# Substitutions in a minibinder against a CBS domain protein

The target was a CBS domain-containing protein from the TACK group of archaea. Its binding site was a largely hydrophobic, helical surface near the C-terminus, bordered by charged side chains.

Target sequence: MLRIIDIAVREVKTIEEEETVMKAADIMSQYNIGCLVVTKDGKPTGIITERDLLKRVIVPCLDPRTTKVSKVMSKPLIYGDPDMDLVYAAKFMINHNIKRLPIIDNGKLVGIVTFTDILRTLPEVVKNLEDLLVIGKLHPRFKKLLRR

Starting minibinder: MKETKEEKEKRIKELREVTREATEYFLENFEKLKKSLYKGEFISEEMELLLLLVAKKLFLDKAKELFPEDYEVIKEVAEEVFDEFEEKLKKENQ

Modelled complex:
Amino acid sequence: MLRIIDIAVREVKTIEEEETVMKAADIMSQYNIGCLVVTKDGKPTGIITERDLLKRVIVPCLDPRTTKVSKVMSKPLIYGDPDMDLVYAAKFMINHNIKRLPIIDNGKLVGIVTFTDILRTLPEVVKNLEDLLVIGKLHPRFKKLLRR
Amino acid sequence: MKETKEEKEKRIKELREVTREATEYFLENFEKLKKSLYKGEFISEEMELLLLLVAKKLFLDKAKELFPEDYEVIKEVAEEVFDEFEEKLKKENQ
Repeated sequence: MLRIIDIAVREVKTIEEEETVMKAADIMSQYNIGCLVVTKDGKPTGIITERDLLKRVIVPCLDPRTTKVSKVMSKPLIYGDPDMDLVYAAKFMINHNIKRLPIIDNGKLVGIVTFTDILRTLPEVVKNLEDLLVIGKLHPRFKKLLRR
Repeated sequence: MKETKEEKEKRIKELREVTREATEYFLENFEKLKKSLYKGEFISEEMELLLLLVAKKLFLDKAKELFPEDYEVIKEVAEEVFDEFEEKLKKENQ
């Protein structure tokens, strides 16, 4: 019933493939966000995250002022369509081990949804499930593993 | 520092057994919670699957937080248990 477009963030920050990773970092910092959808001539082609910057720019000591987003971005873009229901989307994101799902409608980026956004549709359930997972309520044998 | 092959096999066997028990325990409590929250209300099969996926994600996130070195074994076993549970739900709705 509920579709991913119904809960998606519609204002998605993007960056062109040819821009520098320094500019990507500036945008992430300015908007306090951890990822950008990467575009080529306005069309979505990939994603670049703070983790990508750490692993693929900082660790190998690449110059962020000259390194292009296209060199270090995650590709191909894994995405959903607007009509994808929440259950399917949750399963899809788990199976692909992704935290963020861009939404593409006829080749156009129209939004992005995170697994956290899905959790927010069920706040009472999430709160109670988290309470079941506090250390004191874990299975006794599981708690023994914590003690070593 | 160095585990023998026998010690490792025993540890992994115990870890798998404990994980199965812990996951089943969590799912029992999840079912009680679900009944408590939705008492007297119809829950669609789609909503039941969403609740199960959320429960699975939260369980695995906690396991990774608490047992990072053992997480891959825990994940493998827990996913088996969650899959078994999902199959039971589908049979009950037939």

The 94-residue binder met this site mainly through its first two helices. All structures and outcomes here were computed, and none was confirmed by experiment. Each step made two substitutions in the incumbent, the best design so far, so neither could be judged alone. Substitutions always refer to the binder.

## Step 1: L51R and V54Y

In helix 2, Leu51 packed against the target's Leu122 and Val125, and Val54 against its Leu119. Predicted affinity was far lower, and the starting design stayed. No reliable binding mode emerged; a charge and a bulky ring probably suited this close hydrophobic fit poorly.

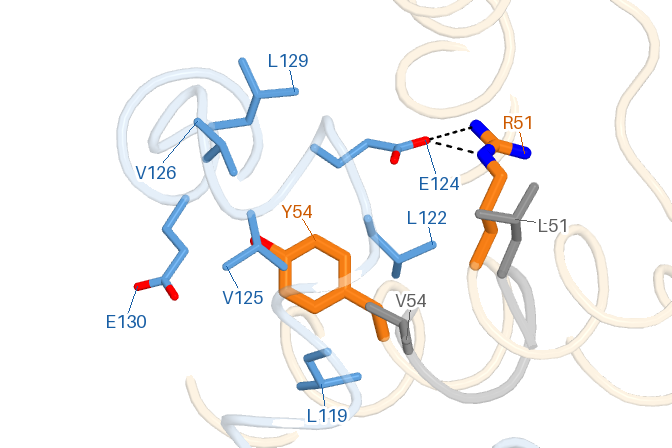
L51R and V54Y near target Leu119, Leu122 and Val125, with old side chains gray, new ones orange and target residues blue. These views use one predicted model apiece and draw its polar contacts as dashes; some don't hold up in repeat predictions, and the text doesn't count them.

## Step 2: L33T and L58I

Leu33, in helix 1, touched target Asn128, Leu129 and Leu132, while Leu58, in helix 2, touched Val126 and Leu129. The pair was predicted to be deleterious and was dropped. The complex was uncertain, but threonine offers less hydrophobic surface, and isoleucine's earlier branch may have fitted awkwardly.

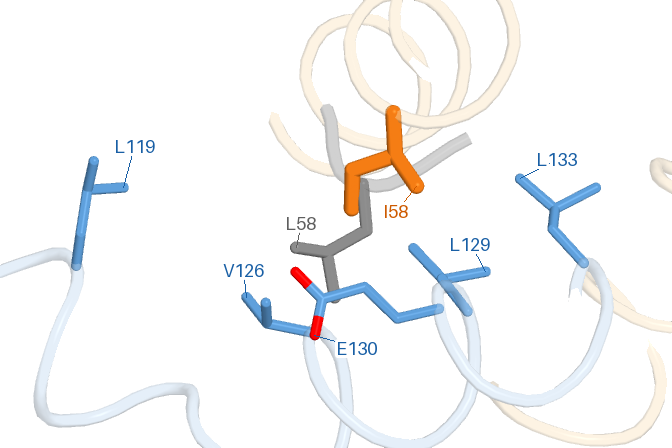
L58I near target Val126 and Leu129.

## Step 3: L15M and E21D

In helix 1, Leu15 grazed the target's Leu145, and Glu21 rested on His139 while forming a salt bridge with Arg141. The changes were predicted to be neutral, leaving the incumbent in place. Met15 packed against Leu145 and Asp21 kept both interactions, suggesting that a shorter acid could serve here.

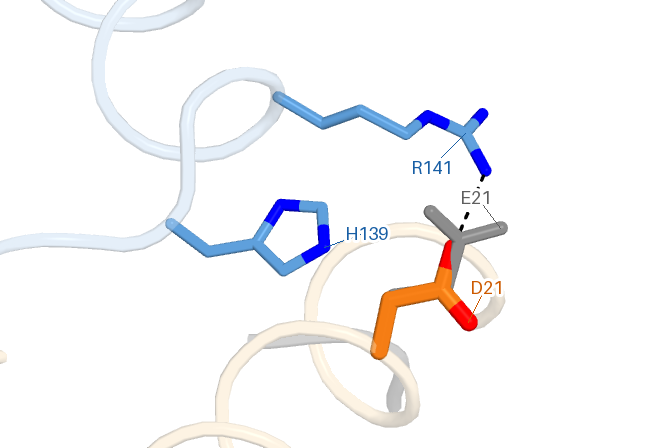
E21D beside target His139 and Arg141.

## Step 4: L51F and L58F

These leucines covered target Leu122 and Val125, and Val126 and Leu129, respectively. The variant was predicted to bind far more weakly and was discarded. It had no dependable placement, perhaps because two rigid rings crowded the helices apart.

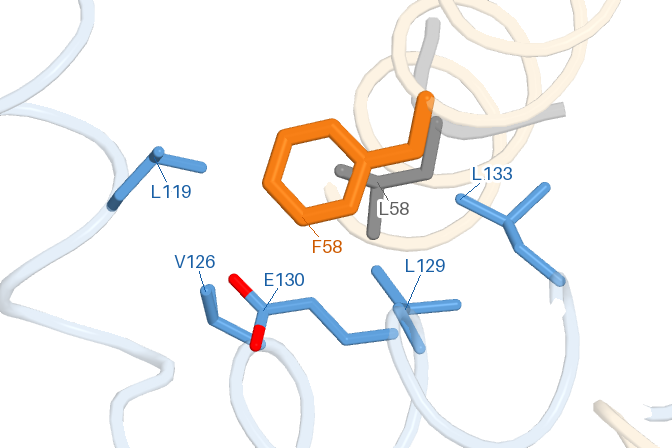
L58F near target Val126, Leu129 and Leu133.

## Step 5: L15H and L49F

Both leucines were peripheral, Leu15 brushing target Leu145 and Leu49, in helix 2, brushing Val87. Predicted affinity was lower, so neither change was kept. The new pose was uncertain, and such light original contacts did little to explain the loss.

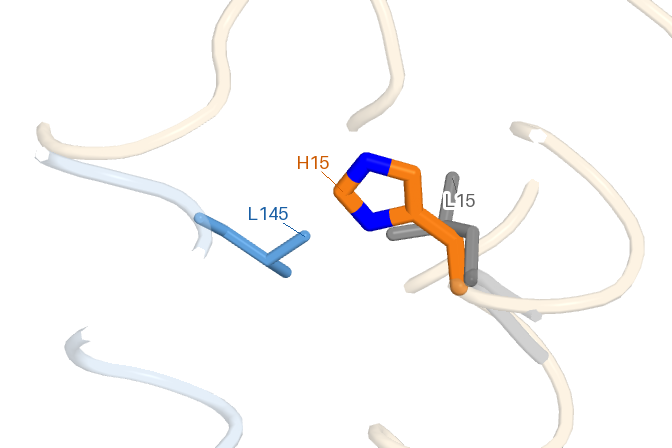
L15H near target Leu145, with the variant overlaid on the earlier design's pose.

## Step 6: L51R and K57Y

Leu51 lay against target Leu122 and Val125, and Lys57, further along helix 2, against Phe115. The substitutions were predicted to be strongly deleterious and were rejected. Again no convincing complex formed with Arg51, which pointed to the cost of burying a charge, although Tyr57 may have contributed.

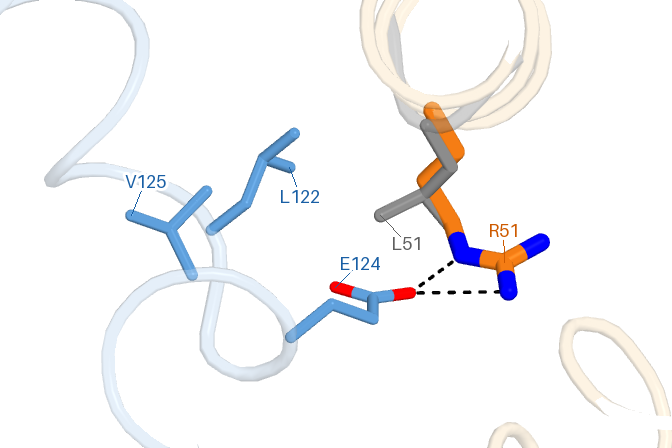
L51R near target Leu122, Glu124 and Val125.

## Step 7: E17N and A55M

Glu17, in helix 1, formed a salt bridge with target Arg141, and Ala55, in helix 2, sat against Leu129. The incumbent stayed, as predicted affinity was much lower. The binder could not be placed with confidence. Asparagine removed a complementary charge, and methionine may have overfilled alanine's space.

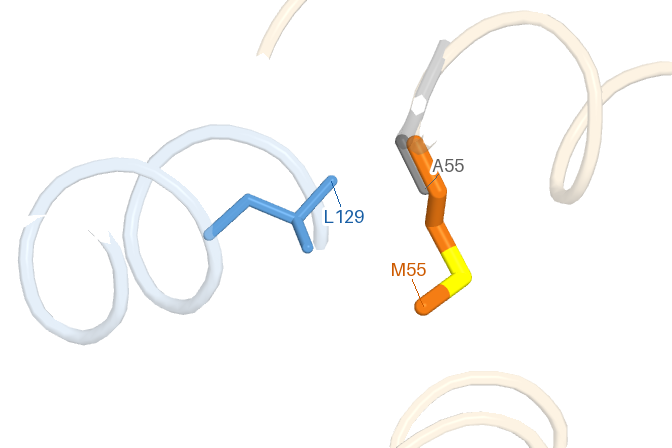
A55M beside target Leu129.

## Step 8: L51M and F59Y

Leu51 contacted target Leu122 and Val125, while Phe59, also in helix 2, contacted Phe142. This variant was predicted to bind more tightly and became the incumbent.

Met51 kept both partners, whereas Tyr59 only skimmed Leu133 and Phe142. Elsewhere, binder Lys57 gained target Ile94, binder Val18 lost Leu145, and binder Glu46 approached the like-charged Asp85. Flexible, nonpolar methionine may have fitted where arginine and phenylalanine had not, though these mixed changes left the cause open.

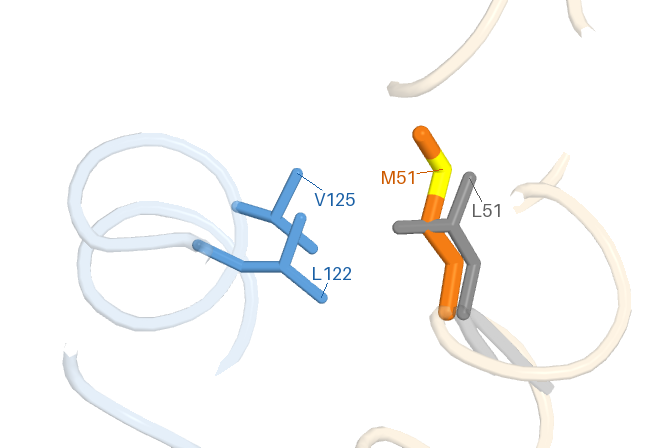
L51M beside target Leu122 and Val125.

## Step 9: K57M and F67D

Lys57 lay across target Ile94 and Phe115. Phe67, in the loop after helix 2, nestled against Phe142, Leu145 and Leu146. Predicted affinity was far lower, and the pair was dropped. Met57 added Ala90 and Ile118 to its partners, but Asp67 retained only Leu146. Trading a ring for a charge on this hydrophobic patch probably outweighed the extra packing.

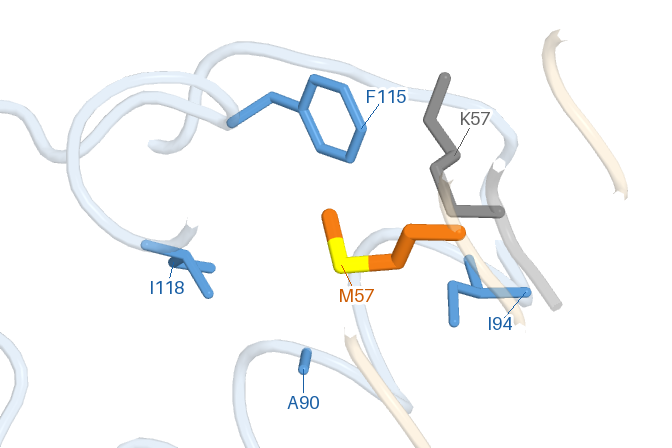
K57M among target Ala90, Ile94, Phe115 and Ile118.

## Step 10: V18I and E41K

Val18, in helix 1, touched target Arg141 and Phe142, while the loop residue Glu41 had no lasting target contact. The pair was predicted to be beneficial and was carried forward.

Ile18 kept both partners and reached Leu145, and binder Leu49 settled against Val87. Lys41 made no persistent contact. Isoleucine's extra carbon plausibly filled a small gap, although the charge reversal could also have mattered.

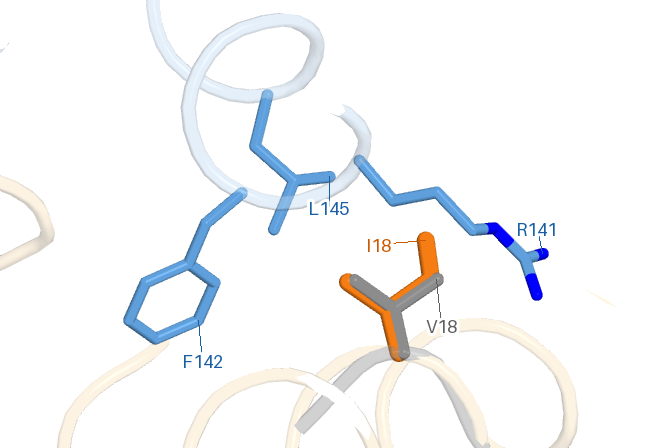
V18I beside target Arg141, Phe142 and Leu145.

## Step 11: E17K and F67T

Glu17 now barely reached target Arg141, while Phe67 still covered Phe142, Leu145 and Leu146. The result was predicted to bind much more weakly and was set aside. Lys17 put a positive charge near Arg141, and Thr67, like aspartate before it, held only Leu146. Both repulsion and lost hydrophobic coverage were likely costs.

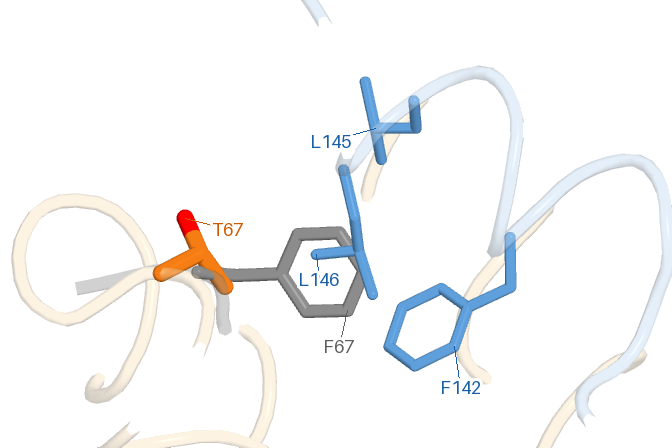
F67T near target Phe142, Leu145 and Leu146.

## Step 12: L49F and Y59G

Leu49 packed against target Val87, and Tyr59 lightly touched Leu133 and Phe142. These changes were predicted to be strongly deleterious and were not retained. No trustworthy pose resulted. Glycine may have destabilized helix 2, though Phe49 had also appeared in an earlier unfavorable pair.

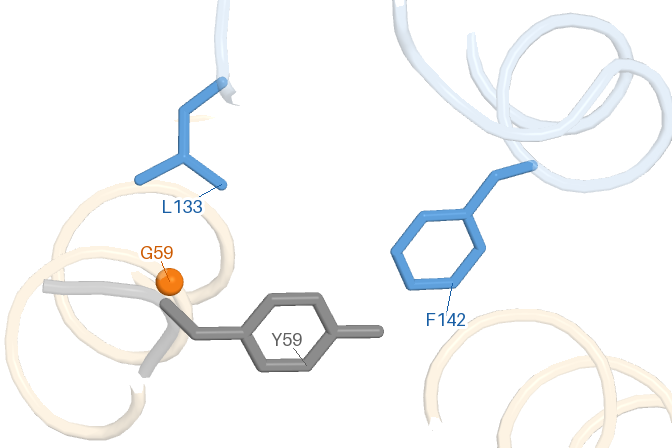
Y59G near target Leu133 and Phe142, with the variant overlaid on the earlier design's pose.

## Step 13: F30L and E86N

Phe30, in helix 1, rested on target Leu129, and the binder's Glu86, in helix 3, formed a salt bridge with Lys91. Predicted affinity was much lower, so the incumbent stood.

Leu30 only grazed Leu129 and Leu132, and Asn86 lost steady contact. Despite some new packing elsewhere, binder Tyr38, Leu50 and Met51 each lost a partner. The ring and the salt bridge may both have helped seat the helices.

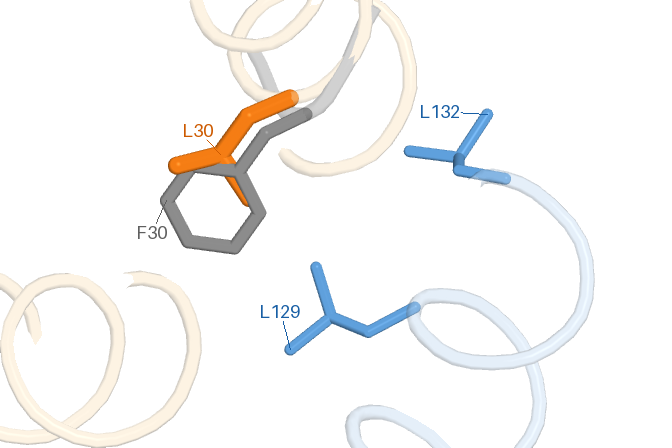
F30L near target Leu129 and Leu132.

## Step 14: E21L and A55G

Glu21 touched target His139 and paired with Arg141, while Ala55 met Leu129. The variant was predicted to bind far more weakly and was abandoned. Its placement was unresolved. Unlike aspartate, leucine could not preserve the salt bridge, and glycine probably sacrificed both packing and helix stability.

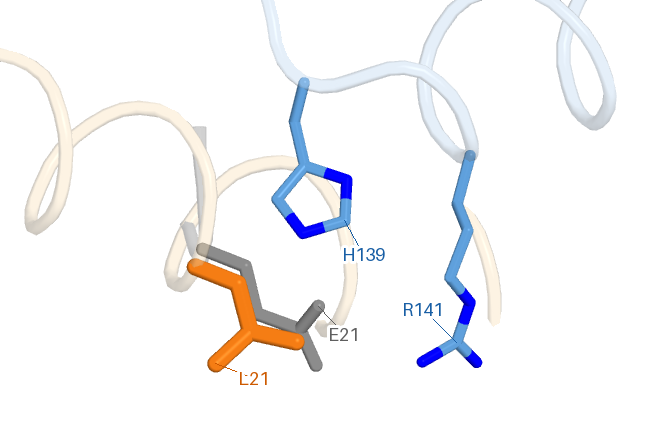
E21L beside target His139 and Arg141.

## Step 15: E46Y and L58F

Glu46, in helix 2, lay against target Met1, and Leu58 against Leu129. The pair was predicted to be deleterious and was discarded.

Tyr46 touched Met1, Asp85 and Val87 and hydrogen-bonded to the backbone of Leu2 and Leu86. Phe58 reached Leu119, Val126, Leu129 and Glu130. However, binder Asn29 lost Leu132 and binder Leu33 lost Leu129, so the larger side chains may have gained contacts by displacing helix 1.

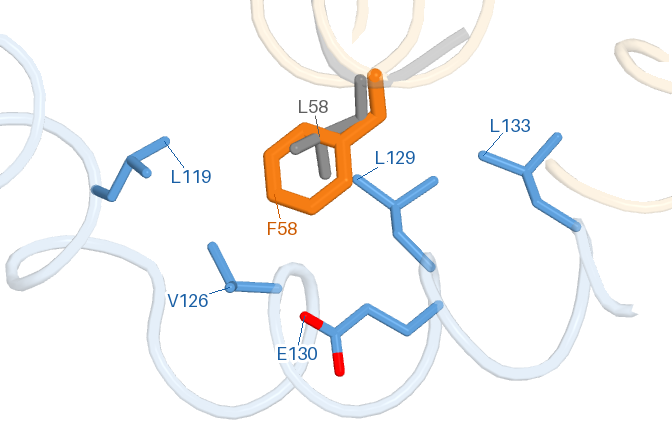
L58F among target Leu119, Val126, Leu129 and Glu130.

## Step 16: M51N and L58Y

Met51 covered target Leu122 and Val125, and Leu58 touched Leu129. Predicted affinity was far lower, and the incumbent remained. No credible complex emerged, consistent with polar groups and aromatic bulk being poorly tolerated in the hydrophobic center.

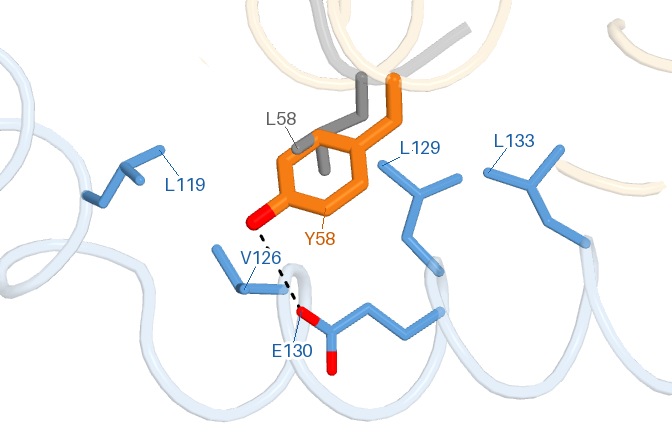
L58Y near target Val126, Leu129 and Glu130.

## Step 17: F26Y and L33I

In helix 1, Phe26 packed against target Leu129, Leu132 and Leu133, and Leu33 against Asn128, Leu129 and Leu132. Predicted affinity was higher, and this design became the incumbent.

Tyr26 kept the same partners, Ile33 gave up Leu129, and binder Leu49 lost Val87. Both substitutions preserved side-chain shape or size fairly closely, but the contacts did not explain the gain.

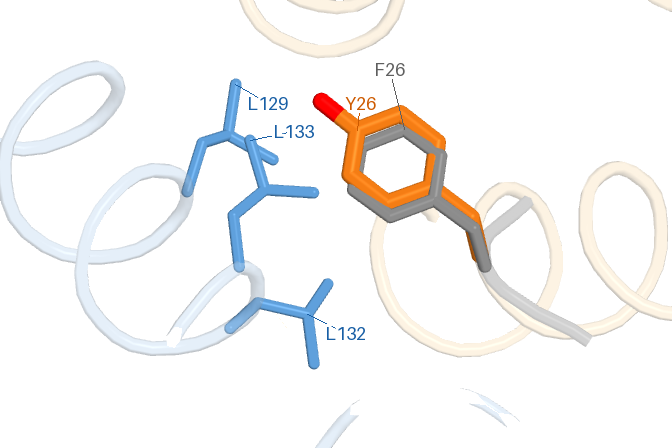
F26Y beside target Leu129, Leu132 and Leu133.

## Step 18: E46V and K56I

Glu46 now hydrogen-bonded to the backbone of target Met1 and Leu2 and packed against Met1, despite lying near Asp85. Lys56, in helix 2, brushed Ile94 and Asn95. The variant was predicted to bind more weakly and was not kept.

Val46 only grazed Val87, Ile56 had no stable contact, and binder Glu14 lost its salt bridge to Arg141. The lost polar interactions may have outweighed any relief from repulsion by Asp85.

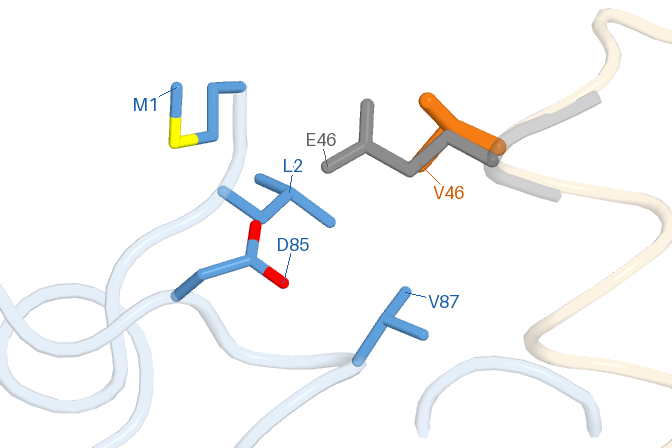
E46V near target Met1, Leu2, Asp85 and Val87.

## The resulting design

The best design overall came from step 17 and carried V18I, F26Y, L33I, E41K, L51M and F59Y. It was predicted to bind far more tightly than the starting design, with a confidently modelled interface.

Final sequence: MKETKEEKEKRIKELREITREATEYYLENFEKIKKSLYKGKFISEEMELLMLLVAKKLYLDKAKELFPEDYEVIKEVAEEVFDEFEEKLKKENQ

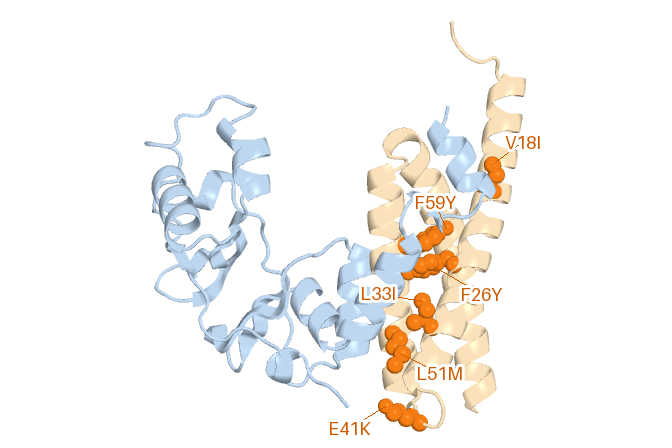
The final complex, with the target pale blue, the binder pale orange and side chains differing from the start as orange spheres.

## What this target wants from a binder

The predictions favored closely fitted hydrophobic side chains along the target's stretch from Leu119 to Leu133. Helix 2 supplied Leu50, Met51, Val54, a small Ala55 and Leu58, while helix 1 supplied aromatic rings at 26 and 30 and Ile33. On the neighboring patch of target Phe142, Leu145 and Leu146, the preferred design used Ile18 and the large ring of Phe67.

At the rim, the predictions favored acids at binder positions 14 and 21 facing Arg141, and at 86 facing Lys91, with Glu46 hydrogen-bonding to the target's N-terminal backbone.

With the caveat that every substitution had a partner, the predictions argued against charged, polar or aromatic residues at 51, replacing Leu58, small polar residues at 67, glycine in helix 2 and positive charge near Arg141. They favored modest changes that preserved the fit, and additional contacts alone did not ensure higher predicted affinity.